# Shaping a minibinder for a LexA-like peptidase

A tryptophan in a loop is the landmark of this site on a bacterial Peptidase S24 LexA-like protein. The site also offers strand edges for backbone pairing and a helix bearing charged and nonpolar side chains.

Target sequence: MAKIFNYKRLKELMREKKIQQKHIMFYLAEKGVIYSDDGIKNWFRTDETQRRDPEMNTIKLLAEFFMVSIDELIIGSWAENIFPLRQIPIVGSASCGIPENNALQEANKYTYCNEQDWNEEVYAVIANGDSMAPTIEEGDEVMCDPRAEILDGDIVHYEINGECAIKTYKIDSKNKKILFIPINKSFKTKEFDENTNIRMVKVMDVRKSLKNNRKERLRALGFK

Starting minibinder sequence: MTLKELAKELLKEIKEMDEKGISLEEIAEYVAEKFRELLKEYEKEGINPVVNFAFYFELPDGKTPIGIIYDKEKGEIEPSIYERRNRR

Folding the sequences together gives this model.
């Protein structure tokens, strides 16, 4: 029988949520499912001939424990064009500083980013104010990747002298300046000398809030 | 029906709605409502407490994905639209 259990995904969930094998054993035992340490270790053997899948009921209980769809724990593609989202920490509003590694581990709120853009350093901030409207509006979740290369014209989350914001980054080589440009023309561009030490992180995605006019949209679709 | 089966059916409807000019916001709300309906059917059948899930639909032409996020603690399905700022 071909192996169907996605043990690599389970390992990722355990790492992400800081769950040890003993926590899983205890949960399963509470549900009447008994595994030894070796029994659970068999789920993770890299040699397929030695690896044993858990029973389907156990996979269901694991999905419940980790609060994920059972489909995440079964090997197989989602449908073409359907991809999982990966959890990332929300570190605060856009006015909060760029996180250090340890700060990401201590986040207590999370959102989700596209799997294609995920790495262990990706974080989100909540946009505040109107300086990037209409492109980024208050309440939007802004996904930032410290590993991504920043190019002229990119939107960045930047920090200087304890002040943090999201703006369009531009290089003005003629005047030897770095510009942080709001999209909303009611706000002023900030300038710095090109040699100023400024921490910047590239914005990868913006998750738009759909809360405005939700009832009207539902009504137009024939709901409620 | 499973979450995966519903997602496959919805991908076809998403493409048709997009071709008809229905806005991405309206499409996202429609998709969320279909998942809410499925979760209500699960409850009526006494099927296992609803679990968290999060995934997105990517249209074939690289248009903005529609995300679906369910958090069991909130008991709500949140539709999302992701605007890509990464130049590809």
């Amino acid at each position: 029988m071909a192996k169907i259990f996605n043990y690599k995904r389970l390992k990722e969930l355990m790492r992400e949520k800081k769950i040890q094998q003993k926590h899983i054993m205890f949960y399963l035992a509470e549900k009447g499912v008994i595994y030894s340490d070796d029994g659970i270790k068999n789920w993770f053997r890299t040699d397929e001939t030695q690896r044993r899948d858990p029973e389907m009921n156990t996979i269901k209980l694991l999905a419940e424990f980790f609060m994920v769809s059972i489909d995440e724990l079964i090997i197989g593609s989602w449908a073409e064009n359907i991809f999982p989202l990966r959890q990332i920490p929300i570190v605060g509003s856009a006015s909060c500083g760029i996180p250090e590694n340890n700060a990401l581990q201590e986040a207590n709120k999370y959102t989700y980013c596209n799997e294609q853009d995920w790495n262990e350093e990706v974080y989100a901030v909540i946009a505040n104010g109107d300086s990037m409207a209409p492109t980024i509006e208050e309440g939007d979740e802004v996904m930032c990747d410290p590993r991504a290369e920043i190019l002229d014209g990119d939107i960045v989350h930047y920090e200087i002298n304890g002040e943090c914001a999201i703006k369009t980054y531009k290089i003005d080589s003629k005047n030897k300046k770095i510009l942080f440009i709001p999209i909303n023309k009611s706000f002023k561009t900030k300038e710095f000398d090109e040699n100023t030490n400024i921490r910047m992180v590239k914005v990868m995605d913006v998750r738009k809030s759909l809360k405005n006019n939700r009832k009207e949209r539902l009504r137009a679709l024939g709901f409620k | 029906m499973t979450l995966k089966e519903l997602a496959k059916e919805l991908l076809k409807e998403i493409k048709e709605m997009d071709e008809k000019g229905i806005s991405l916001e309206e499409i996202a709300e429609y998709v969320a409502e279909k998942f809410r309906e499925l979760l209500k059917e699960y409850e009526k059948e006494g099927i296992n407490p609803v679990v968290n899930f999060a995934f997105y639909f990517e249209l074939p032409d690289g248009k903005t994905p529609i995300g679906i996020i369910y958090d069991k603690e909130k008991g709500e399905i949140e539709p999302s639209i992701y605007e890509r700022r990464n130049r590809r």

Every structure and binding outcome here is a computed prediction, with nothing measured. Each candidate is compared with the baseline, the best design so far, and its changes carry forward only if it ranks higher.

## The helices and neighbouring loops

What does N to D at binder position 52 do? The loop residue N52 only grazes the target's S69. Predicted affinity holds about level, so the baseline stays. D52 just brushes the target's Y112, suggesting that neither side chain contributes much.

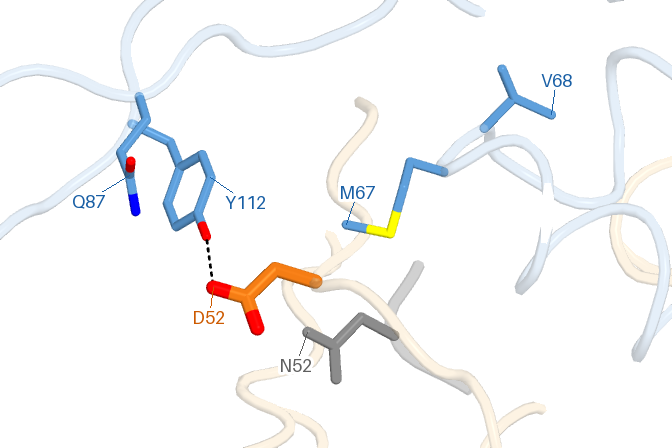
N to D at position 52, with the old side chain gray, the new one orange, and target residues M67, V68, Q87 and Y112 blue. Here and below, any dashes link polar atoms that lie close in one sampled model; the text goes by what most predictions agree on, which may be fewer bonds.

How about K to R at position 4 with V to S at position 51? In the first helix, K4 rests against the target's D71 and W78, while the loop residue V51 skims its S69. The modelled interaction gets stronger, and both changes enter the baseline. R4 keeps the old partners, adds a salt bridge to D71 and hydrogen bonds to the backbone of the target's I74. S51 hydrogen bonds to the target's E72. Both plausibly suit this acidic stretch, and neither can take sole credit.

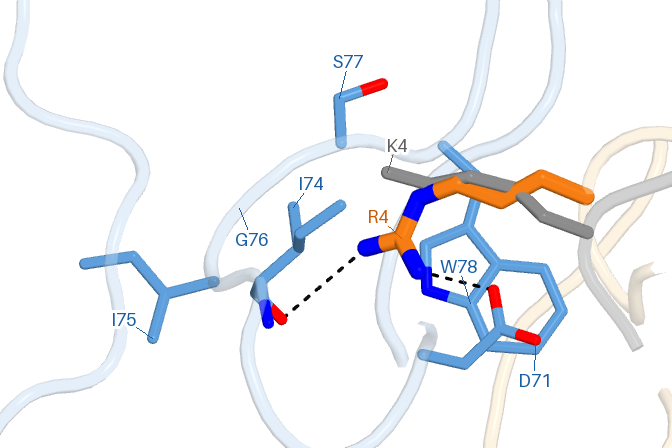
K to R at position 4, beside target residues D71, I74 and W78.

What follows from E to F at position 33 and E to I at position 37? In the second helix, E33 lies against the target's F223, which E37 scarcely reaches. This candidate ranks lower. F33 still meets F223, but I37 finds no lasting partner, so the pair may add exposed nonpolar surface for little return.

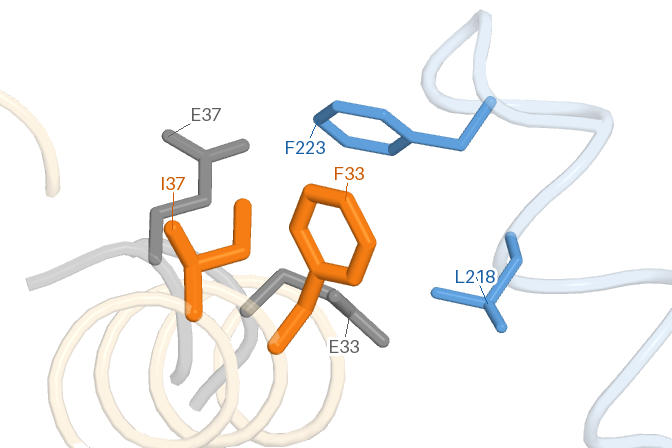
E to F at position 33 and E to I at position 37, with target residues L218 and F223.

Does E to D at position 58 matter? This loop glutamate makes a backbone hydrogen bond with the target's N81 and leans on its F83. Predicted affinity falls. The binder shifts, and D58 holds no consistent contact, perhaps because it is too short to reach F83.

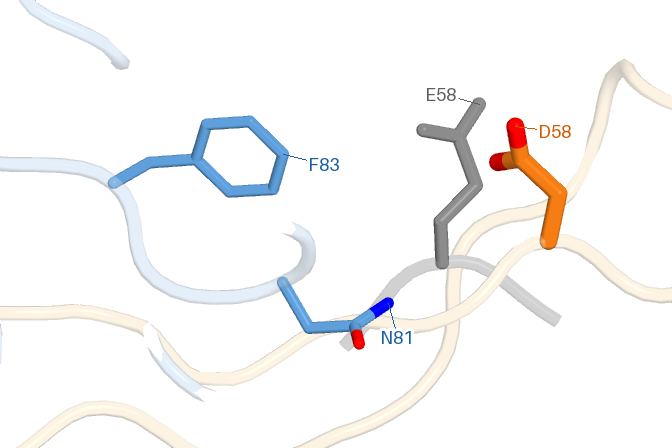
E to D at position 58, near target residues N81 and F83.

## The strands and their surroundings

How does E to N at position 58 fare alongside I to V at position 81? E58 contacts the target's N81 and F83, while I81, in the third strand, touches its K208 and L210. The result is a poorer predicted binder. In a shifted pose, N58 hardly meets F83, and V81 keeps a backbone bond to K208 but loses the packing. Shortening either side chain could be responsible.

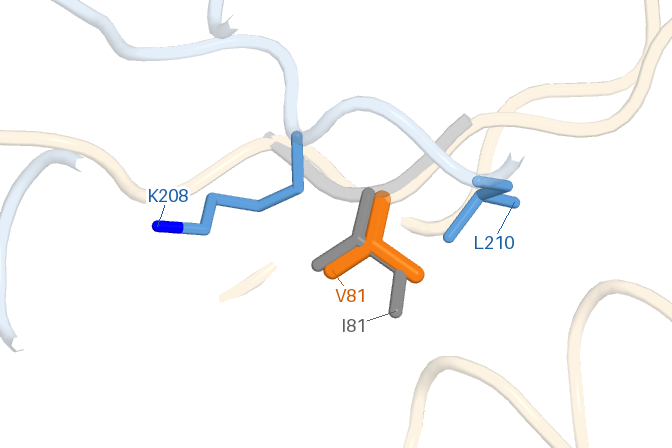
I to V at position 81, with target residues K208 and L210.

What happens with I to K at position 69 and E to F at position 83? In the second strand, I69 sits against the target's L85 and Y112. In the third, E83 pairs with the backbone of the target's V206 and touches its K208. Predicted affinity falls sharply. The binder cannot be placed reliably, so its contacts are unknown. A charge on the nonpolar patch is a plausible cause, but F83 in the binder may also contribute.

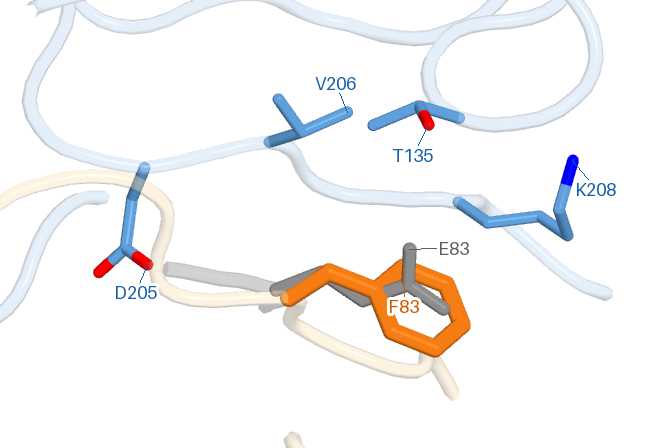
E to F at position 83, with target residues T135, D205, V206 and K208.

Where do R to K at position 4 and P to H at position 79 lead? R4 engages the target's D71, I74 and W78, and P79, in the third strand, rests on its L210. The candidate ranks far lower, and no trustworthy bound arrangement emerges. Since the starting design accommodates K4, suspicion falls on replacing the proline, though that change is never tested alone.

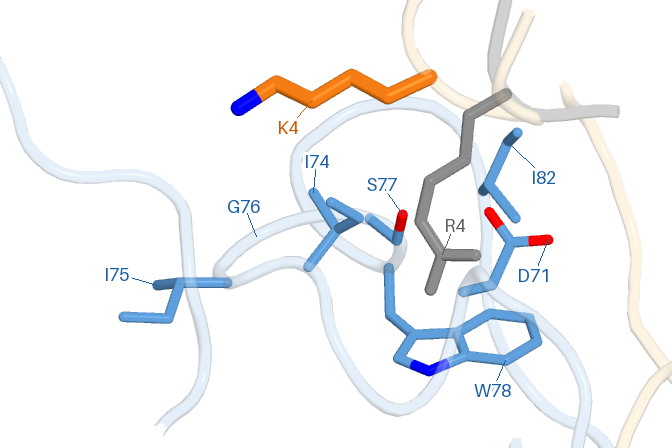
R to K at position 4, near target residues D71, I74, W78 and I82.

What comes of E to I at position 83 with R to Y at position 84? E83 contacts the target's V206 and K208, and its strand neighbour R84 forms a salt bridge with the target's D205. This is a better predicted binder and becomes the baseline. The pose moves, with I83 against the target's V206 and K208, and Y84 covering its I155, V203 and V206 while bonding to the V206 backbone. Covering this nonpolar surface probably outweighs the lost salt bridges, including that of the binder's R4, but each change's share is unresolved.

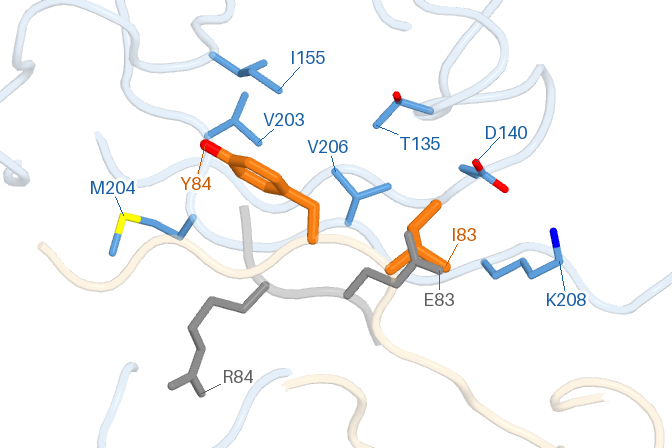
E to I at position 83 and R to Y at position 84, among target residues I155, V203, V206 and K208.

What is the effect of F to W at position 55? In the current baseline, this first-strand residue touches the target's I82. Predicted affinity rises, and W55 is kept. The larger ring reaches the target's W78 as well as I82, and as the pose adjusts, the binder's R4, K8 and L11 gain contacts along the same loop. Tryptophan likely fills the space beside this loop more completely.

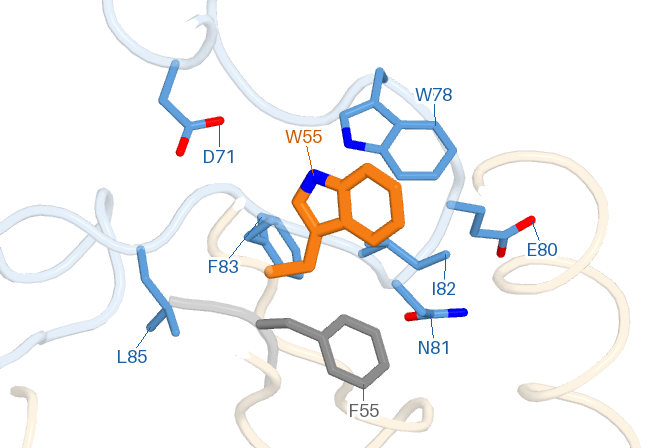
F to W at position 55, with target residues W78, N81, I82 and F83.

How do L to Y at position 11 and I to A at position 69 compare with the baseline? L11, in the first helix, nestles against the target's N81 and I82, and I69 against its L85 and Y112. The modelled interaction gets weaker. Y11 loses I82 and A69 loses L85, so poorer nonpolar packing at either position may be the cause.

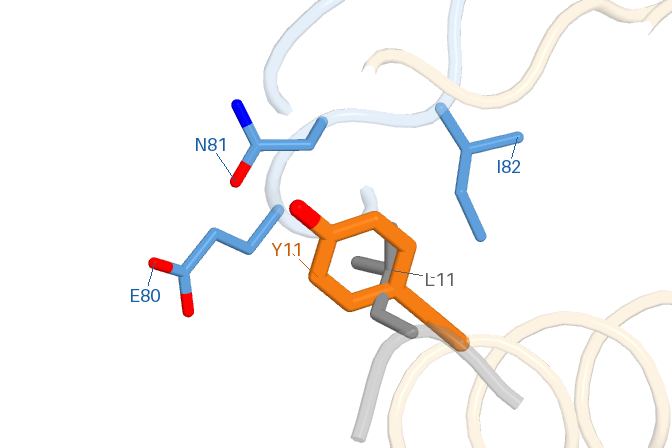
L to Y at position 11, beside target residues E80, N81 and I82.

## The third strand and the loop after the first

What about L to Q at position 59 with Y to S at position 82? The loop residue L59 only brushes the target's N81. Y82 lies across the target's M143, D205 and R207, hydrogen bonding to R207 and the Y112 backbone. The candidate is a far poorer predicted binder. The pose shifts, Q59 stays marginal, and S82 offers just a hydrogen bond to D205. Losing the ring looks costly, although Q59 may share the blame.

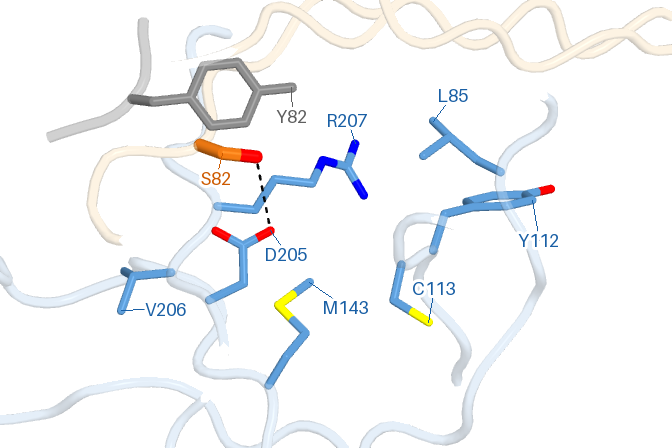
Y to S at position 82, among target residues Y112, M143, D205 and R207.

How does the interface respond to I to H at position 83? I83 meets the target's V206 through both backbone and side chain. The modelled interaction gets much weaker. H83 retains the backbone bond without the packing, and the binder moves, losing several first-helix contacts. A polar ring seems a poor match for valine.

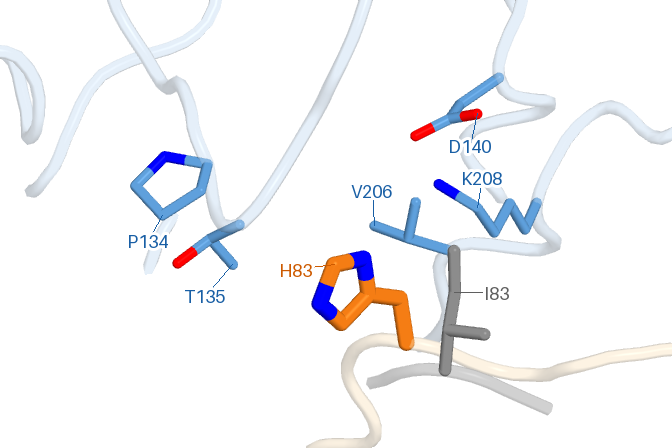
I to H at position 83, with target residues T135, D140, V206 and K208.

Does L to F at position 59 make a difference? L59 has only a glancing contact with the target's N81. This candidate ranks far lower. F59 is just as peripheral, so its own contacts do not explain the result. Elsewhere, the binder's K8 and I69 lose the target's A79 and L85 respectively, and the leucine may matter to the binder's own shape.

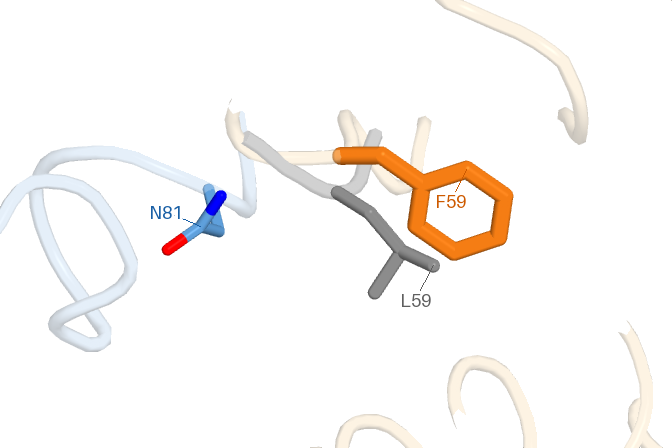
L to F at position 59, near target residue N81, with the old binder laid onto the new pose.

What does I to E at position 83, the starting residue, bring? I83 again begins against the target's V206. Predicted affinity falls steeply. E83 keeps the backbone bond, but its side chain leaves V206 for the target's K208. This isolated reversal shows that isoleucine matters in the present baseline, probably by covering V206.

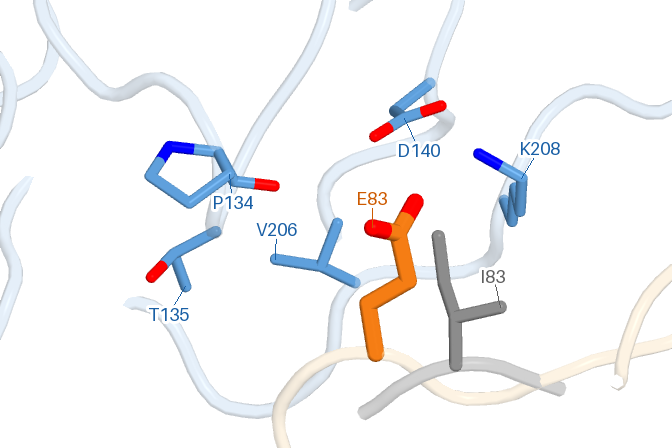
I to E at position 83, with target residues T135, D140, V206 and K208.

## The first and second helices

How does L to F at position 11 combine with E to D at position 25? L11 touches the target's N81 and I82, and E25, in the second helix, its L210. The pair makes a much poorer predicted binder. In the shifted pose, D25 keeps L210 and gains a salt bridge to the target's K208, but F11 has no stable contact, and the binder's A54 loses its backbone bond to the target's L85. Like tyrosine, phenylalanine may fit position 11 badly, though neither is tested alone.

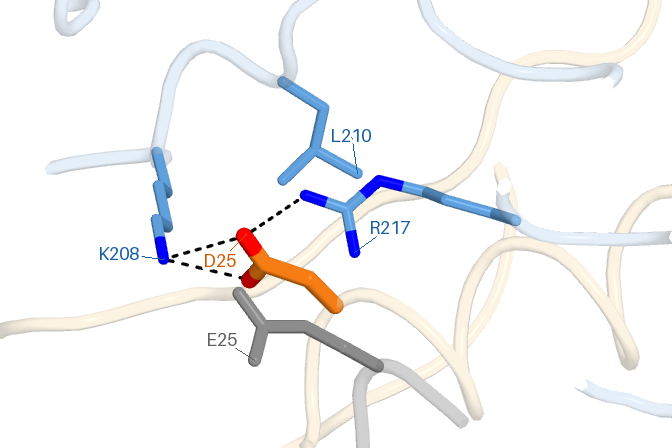
E to D at position 25, near target residues K208, L210 and R217.

## The whole interface

The best design carries R4, S51, W55, I83 and Y84, and ranks far higher than the start.

Final sequence: MTLRELAKELLKEIKEMDEKGISLEEIAEYVAEKFRELLKEYEKEGINPVSNFAWYFELPDGKTPIGIIYDKEKGEIEPSIYIYRNRR

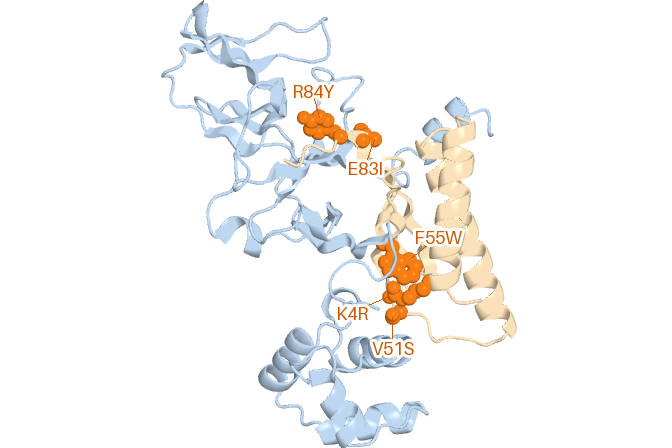
The final complex, with the target pale blue, the binder pale orange, and side chains that differ from the start as orange spheres.

The predictions favor a binder that pairs its backbone with the target's strand edges, around F83 to L85 and M204 to K208, and covers the nonpolar surface beside them. The clearest preferences in the binder are tryptophan at 55, against the target's W78 and I82, and isoleucine at 83, against its V206. Glutamate at 58 and leucine at 59 are also worth keeping.

Paired changes give less certain support to the binder's tyrosines at 82 and 84, aliphatic side chains at 11, 69 and 81, proline at 79, and R4 with S51. The predictions argue against histidine or glutamate at 83, a shorter side chain at 58 and phenylalanine at 59. More tentatively, they discourage aromatic rings at 11 and trimming the side chains that pack along the binder's strands.